Biochemist: The target is a sortilin N-terminal domain-containing protein from Bacteria candidate phyla.

Target sequence: MGGLPTKRTVNGFAVSPADPRTMYVAMRDGLFKSTDAGESWKPAGKGLRNLAAVAVNPRRPSEVYVATADGVIFRSTDGGTTWERQK

Starting nanobody, numbered sequentially along the chain: EVQLVESGGRLVRTGGSLRLSCAASGFTTNTLGYGWFRQAPGKEREVVAAIMIGMGSTWHADSVKGRFTISRDNAKNTVYLQMNSLKPEDTAVYYCAALRFDDDDYQLFYYWGQGTQVTVSS

Predicted structure:
Amino acid sequence: MGGLPTKRTVNGFAVSPADPRTMYVAMRDGLFKSTDAGESWKPAGKGLRNLAAVAVNPRRPSEVYVATADGVIFRSTDGGTTWERQK
Amino acid sequence: EVQLVESGGRLVRTGGSLRLSCAASGFTTNTLGYGWFRQAPGKEREVVAAIMIGMGSTWHADSVKGRFTISRDNAKNTVYLQMNSLKPEDTAVYYCAALRFDDDDYQLFYYWGQGTQVTVSS
Repeated sequence: MGGLPTKRTVNGFAVSPADPRTMYVAMRDGLFKSTDAGESWKPAGKGLRNLAAVAVNPRRPSEVYVATADGVIFRSTDGGTTWERQK
Repeated sequence: EVQLVESGGRLVRTGGSLRLSCAASGFTTNTLGYGWFRQAPGKEREVVAAIMIGMGSTWHADSVKGRFTISRDNAKNTVYLQMNSLKPEDTAVYYCAALRFDDDDYQLFYYWGQGTQVTVSS
């Protein structure tokens, strides 16, 4: 049964202002991070799903924020390795 | 099979303008967006601009904001980089790249074009 087309979209894209080889892609499927200017990508942030945005703090480049489509915000202070829901 | 063919790179003088084109063929639903990258002699390749297919959102590096604009013609499946107010430090090989999702490995990767040389003379 074919059903509706599966749509994969990038909802957020950020490049670290301190290191232009470090990139983040926010998708419905989760967050993906590259440290080699997009040559390879790793999933970042266990359990992050339904993402609508990603941003890097330009003054603290290890500080990264993601937002879900329903408005929940998560913050990392270690470059996307661990995440904490914001109040 | 996705193919990316860049064109439009040439010698221009400082302050000049140039438009690069990237013709994409073999496009599938697994292509999420496109980017322009550049590599100057002795330097690492860096992202200059990106455009996402779904929402059409764009991103530009700080070093080119206000001077370069990425755009896409959906009907021709062609991605452009309009470059204005060119400086000698913009001299580089410019690469078009397609951001793709691999359904088998659940991974993202760039598929790269061959590159086109832009030289900005002082």

Structural biologist: The structures and outcomes here all come from computed predictions of the interface, not from measurements.

Biochemist: The first candidate has phenylalanine in place of Tyr110, in CDR3. How does it fare?

Structural biologist: The tyrosine rests against the target's Gly38 and Trp41. The candidate outperforms the start by a wide margin in silico and becomes the running best. Phe110 keeps only the Gly38 contact. Removing the hydroxyl makes the ring less polar, but the contacts don't explain so large a gain.

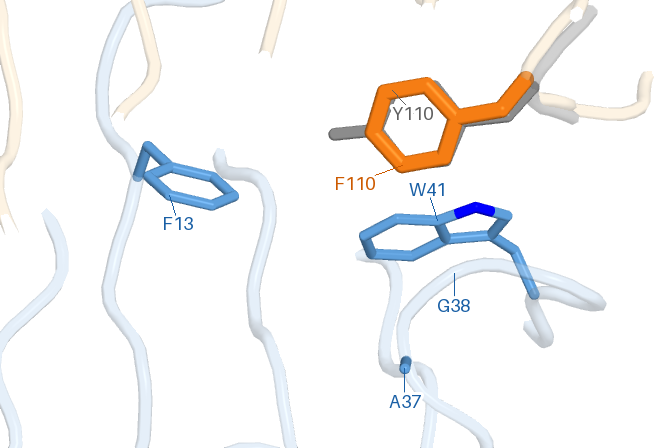
Phenylalanine (orange) in place of Tyr110 (gray), with target residues Phe13, Ala37, Gly38 and Trp41 in blue. Throughout, dashed lines are the polar contacts of just the one model drawn; the description keeps to bonds found in a majority of the models.

Biochemist: What about tryptophan in place of Leu108, also in CDR3?

Structural biologist: That leucine nestles among the target's Val25, Phe32 and Trp41. This candidate badly underperforms the running best, so leucine stays. The prediction gives no reliable placement for the binder, leaving no new contacts to interpret. The indole may simply be too big for this hydrophobic patch.

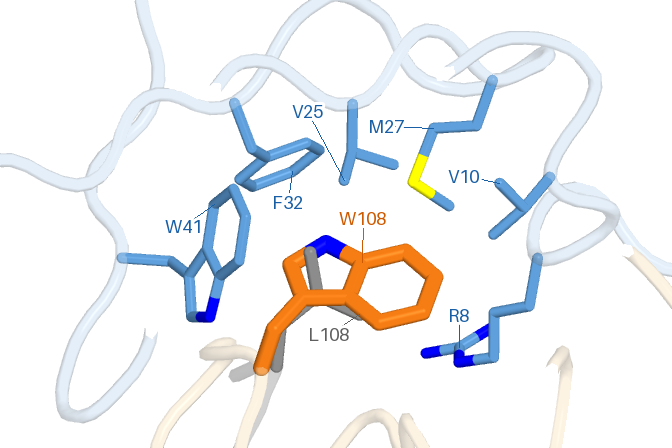
Tryptophan in place of Leu108, with target residues including Val25, Met27, Phe32 and Trp41.

Biochemist: And phenylalanine in place of Met52, in CDR2?

Structural biologist: The methionine lies against the target's Val10 and Phe13. The substitution outperforms in silico and is carried forward. Phe52 touches the same pair, and a rigid aromatic ring probably fits them better than a flexible chain. Elsewhere, binder Arg45 gains a backbone hydrogen bond to target Arg21, while binder Ala50, Leu99 and Tyr106 ease away from target Phe13, Trp41 and Phe32, respectively.

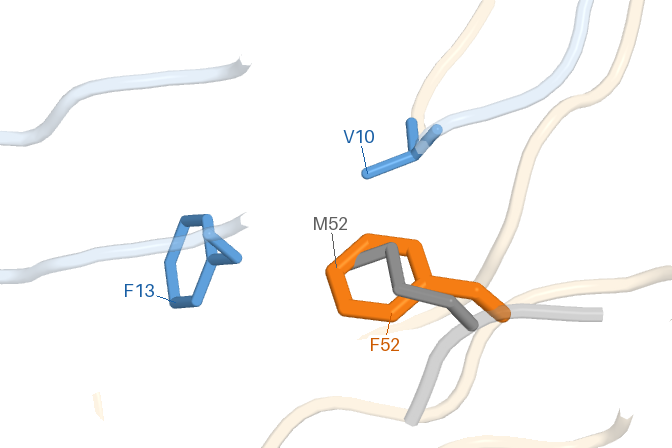
Phenylalanine in place of Met52, with target residues Val10 and Phe13.

Biochemist: What does threonine in place of Gln107 do?

Structural biologist: This CDR3 glutamine only grazes the target's Trp41 and Lys42. Threonine outperforms it in silico, joining Phe52 and Phe110 in the running best. Thr107 hydrogen-bonds to the backbone of target Trp41, while binder Arg45 loses its bond to target Arg21. A short polar side chain suits an exposed backbone, though that doesn't establish the new bond as the cause of the gain.

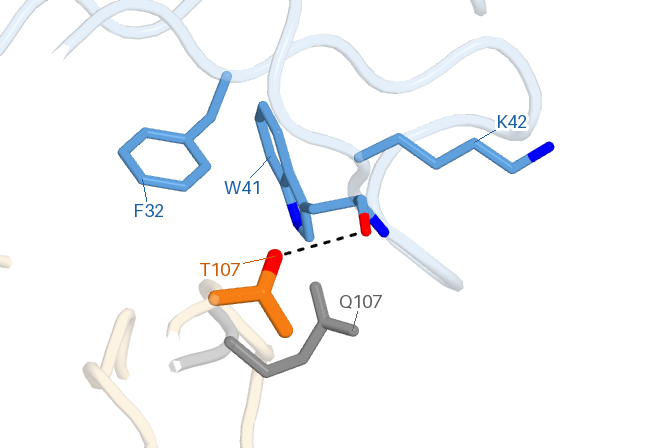
Threonine in place of Gln107, with target residues Phe32, Trp41 and Lys42.

Biochemist: How about glycine in place of Asp103, in the same loop?

Structural biologist: The aspartate forms a salt bridge with the target's Arg8. In silico, the candidate underperforms heavily and is dropped. Glycine makes no lasting target contact. Binder Tyr106 and Thr107 also lose their hydrogen bonds to target Asp29 and Trp41, although binder Leu99 now meets that tryptophan. Removing the charge pair and loosening the loop probably both hurt.

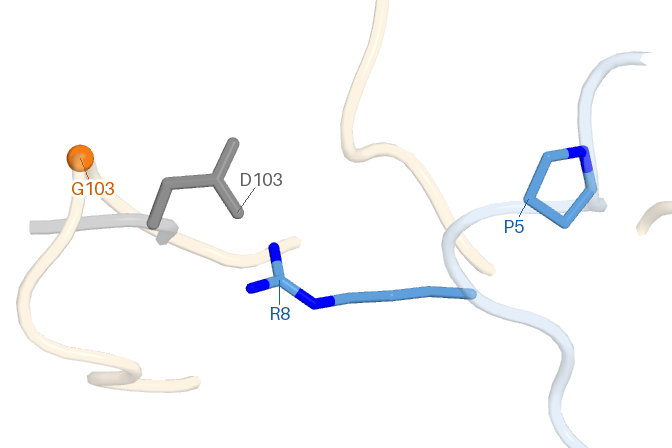
Glycine in place of Asp103, with target residues Pro5 and Arg8.

Biochemist: Over in CDR1, what happens with phenylalanine in place of Leu32?

Structural biologist: Leu32 sits against the target's Arg8, Val10 and Met27. Phenylalanine underperforms it by a long way in silico, so the running best is unchanged. Of those partners the ring keeps only Arg8, while binder Leu108 picks up target Met27. The larger, flatter side chain seems unable to settle where the branched leucine fits.

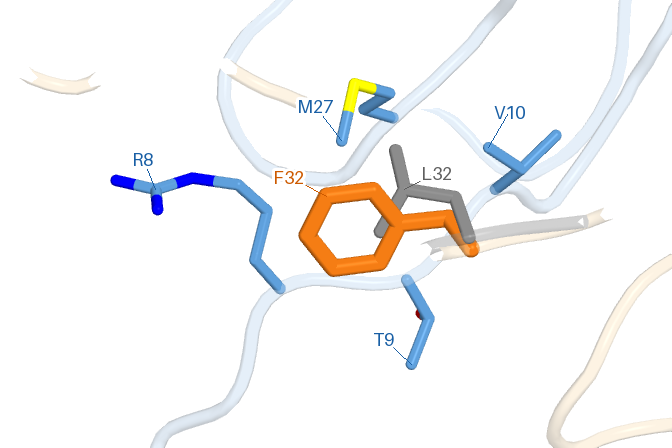
Phenylalanine in place of Leu32, with target residues Arg8, Thr9, Val10 and Met27.

Biochemist: And tryptophan in place of Phe110?

Structural biologist: In the model of the running best, Phe110 touches both Gly38 and Trp41 of the target. This candidate underperforms sharply and is set aside. Trp110 contacts only Gly38, and a salt bridge from the binder's framework Arg45 to target Glu39 disappears. The extra bulk may shift the binder against this target loop.

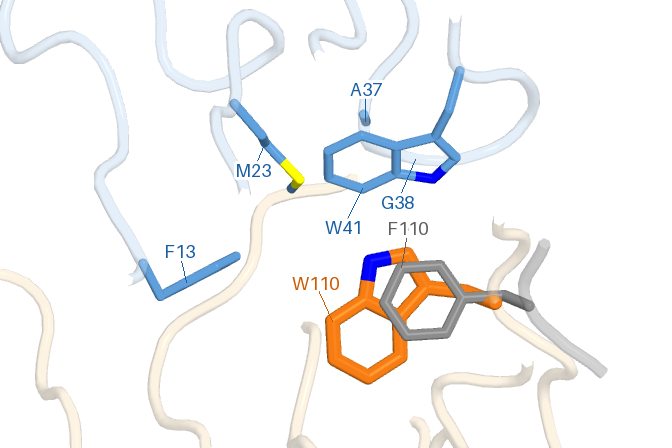
Tryptophan in place of Phe110, with target residues including Met23, Gly38 and Trp41.

Biochemist: What comes of proline in place of Thr107?

Structural biologist: The threonine has its hydrogen bond to the backbone of target Trp41. Proline greatly underperforms it in silico, and threonine remains. Pro107 has no stable partner, and binder Arg45, Phe101 and Tyr106 lose their contacts with target Glu39, Met27 and Asp29, respectively. Proline restricts the backbone and lacks an amide hydrogen, so it plausibly distorts CDR3.

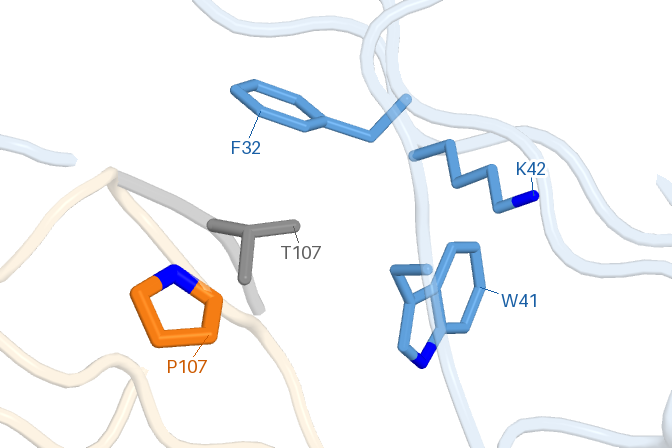
Proline in place of Thr107, with target residues Phe32, Trp41 and Lys42.

Biochemist: How does tryptophan in place of Phe101 compare?

Structural biologist: This CDR3 ring leans on the target's Arg8, Met27 and Phe32. The candidate comes out about level in silico, so Phe101 stays. Tryptophan touches the same residues, and binder Leu108 adds a contact with target Met27. There appears to be room for a larger aromatic here, but no reward for it.

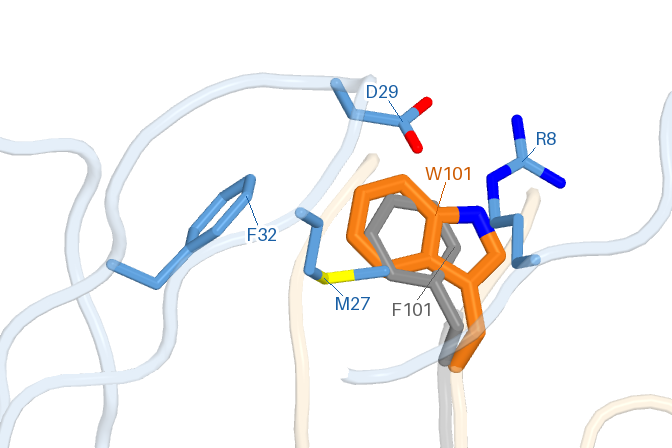
Tryptophan in place of Phe101, with target residues Arg8, Met27, Asp29 and Phe32.

Biochemist: What about methionine in place of Leu99, near the start of CDR3?

Structural biologist: The leucine just brushes the target's Val10, Val25 and Trp41. Predicted performance is essentially unchanged, and the substitution isn't kept. Met99 settles against target Val25 and Trp41, binder Phe110 reaches target Met23, and binder Arg45 makes a backbone hydrogen bond to target Arg21. The added contacts bring no evident benefit, perhaps because ordering a flexible side chain has a cost.

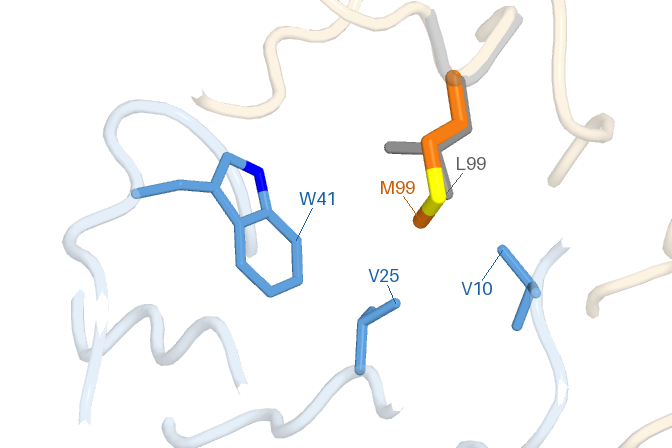
Methionine in place of Leu99, with target residues Val10, Val25 and Trp41.

Biochemist: And aspartate in place of Tyr106?

Structural biologist: This CDR3 tyrosine hydrogen-bonds to the target's Asp29. In silico the candidate roughly ties with the running best, which keeps its tyrosine. Asp106 loses that bond and makes only glancing contact with target Phe32, suggesting that the bond contributes little to predicted binding.

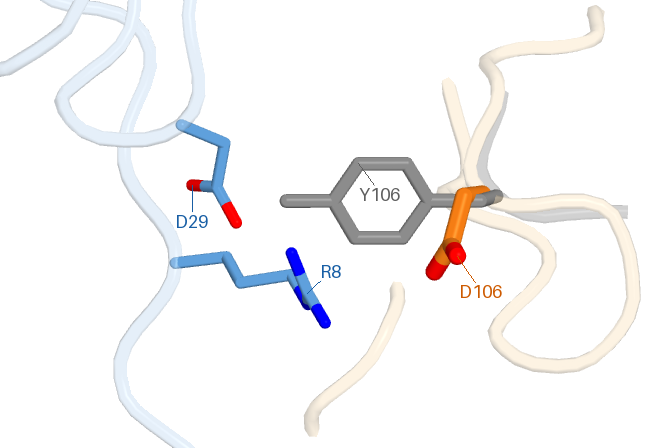
Aspartate in place of Tyr106, with target residues Arg8 and Asp29.

Biochemist: What happens with lysine in place of Thr107?

Structural biologist: Again the starting point is threonine's bond to the target's Trp41 backbone. The two perform about equally in silico, so threonine is retained. Lysine finds no consistent partner. Binder Tyr106 trades its bond to target Asp29 for contact with target Phe32, and binder Arg45 gains a backbone hydrogen bond to target Arg21. Threonine's bond thus looks dispensable, and proline's penalty more likely reflects loop shape.

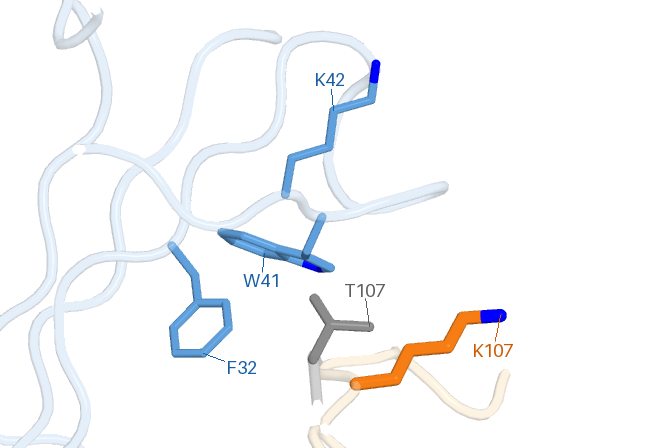
Lysine in place of Thr107, with target residues Phe32, Trp41 and Lys42.

Biochemist: How does glutamate in place of Leu32 fare?

Structural biologist: The leucine's partners are still target Arg8, Val10 and Met27. Glutamate underperforms in silico and is not adopted. It loses Met27, keeps Arg8 and Val10, and hydrogen-bonds to the target's Thr9 side chain and the backbone of Thr9 and Val10. Target Arg8 gains contacts with binder Thr29, Thr31 and Ile53, but loses binder Phe101 and the Asp103 salt bridge. Binder Tyr106 also lets go of target Asp29. The new polar bonds apparently don't repay the lost packing and charge pairing.

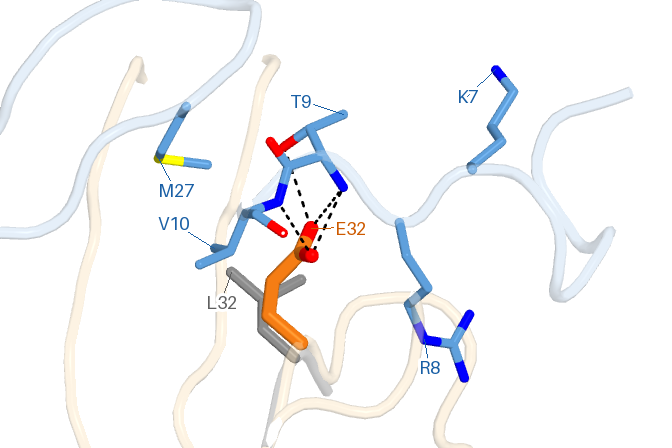
Glutamate in place of Leu32, with target residues including Arg8, Thr9, Val10 and Met27.

Biochemist: What about tyrosine in place of Phe110, restoring the starting residue?

Structural biologist: The phenylalanine lies on target Gly38 and Trp41. The candidate is on a par with the running best in silico, so Phe110 stays. Tyrosine holds both contacts, and binder Arg45 gains the backbone hydrogen bond to target Arg21. Phenylalanine's earlier advantage may depend on context, since it is not evident with Phe52 and Thr107 in the binder.

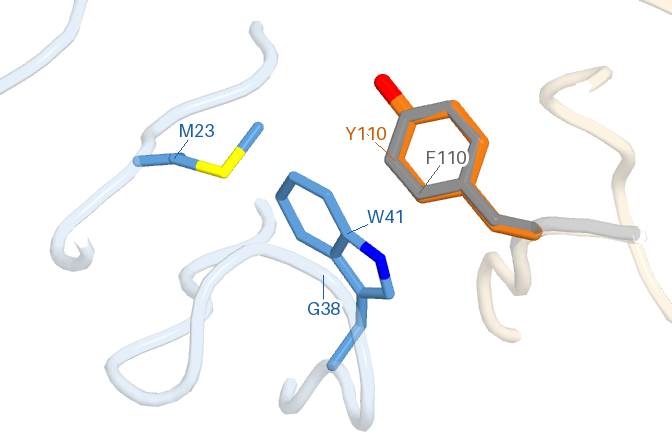
Tyrosine in place of Phe110, with target residues Met23, Gly38 and Trp41.

Biochemist: And leucine in place of Phe52?

Structural biologist: That ring spans the target's Val10 and Phe13. With leucine the design underperforms in silico, so phenylalanine is kept. Leu52 reaches only Val10, leaving target Phe13 to meet binder Ala50, and binder Phe110 slips off target Trp41. As methionine also trails phenylalanine here, contact between the aromatic rings is a likely advantage.

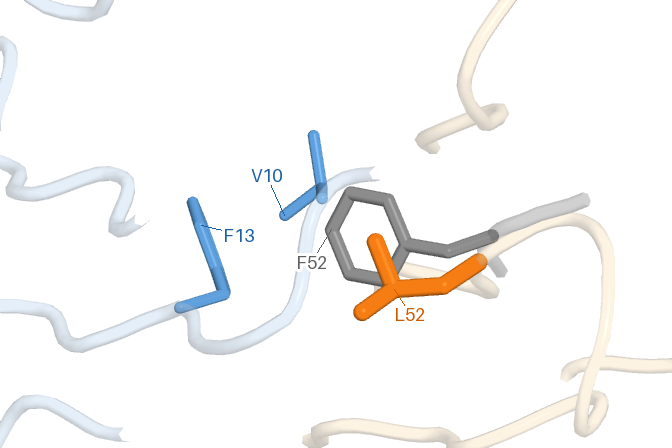
Leucine in place of Phe52, with target residues Val10 and Phe13.

Biochemist: What does glutamate in place of Leu108 do?

Structural biologist: Leu108 occupies the patch formed by target Val25, Phe32 and Trp41. The candidate underperforms severely in silico and is discarded. Glutamate has no settled contact with the target, and binder Tyr106 and Thr107 lose their hydrogen bonds to it. Burying a charge among nonpolar side chains is probably too costly.

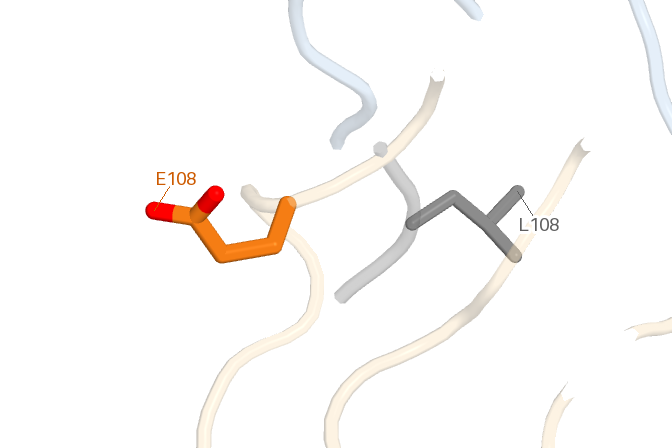
Glutamate in place of Leu108, with the old binder overlaid on the new pose and no target residue near enough to draw.

Biochemist: Which design is best overall?

Structural biologist: The one with phenylalanine in place of Met52, threonine in place of Gln107 and phenylalanine in place of Tyr110. It far outperforms the start in silico, and its interface is predicted with confidence.

Its sequence: EVQLVESGGRLVRTGGSLRLSCAASGFTTNTLGYGWFRQAPGKEREVVAAIFIGMGSTWHADSVKGRFTISRDNAKNTVYLQMNSLKPEDTAVYYCAALRFDDDDYTLFFYWGQGTQVTVSS

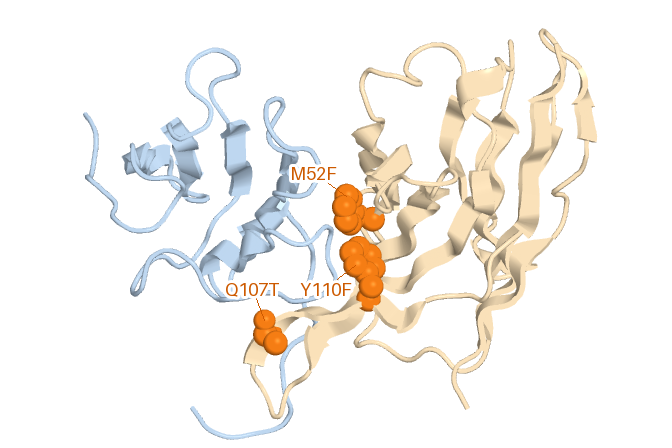
The whole final complex, with the target pale blue, the binder pale orange and side chains that differ from the start as orange spheres.

Biochemist: So what does this target want from a binder?

Structural biologist: The predictions favor well-sized hydrophobic side chains over its strands and neighboring loops. That means leucine at binder position 108 against target Val25, Phe32 and Trp41, leucine at 32 against target Val10 and Met27, and phenylalanine at 52 against target Val10 and Phe13. Binder position 101 accepts phenylalanine or tryptophan, while 110 takes phenylalanine or, in the final design, tyrosine.

They also favor keeping binder Asp103 paired with target Arg8. The modelled interface extends to binder Glu44 and Arg45, which form salt bridges, and Val47 and Trp59, which add nonpolar contact, though no candidate tests these. Binder positions 99, 106 and 107 are more forgiving, tolerating methionine, aspartate and lysine, respectively.

The substitutions to avoid, by these predictions, are bulky rings or glutamate at 32 and 108, leucine at 52, tryptophan at 110, glycine at 103 and proline at 107.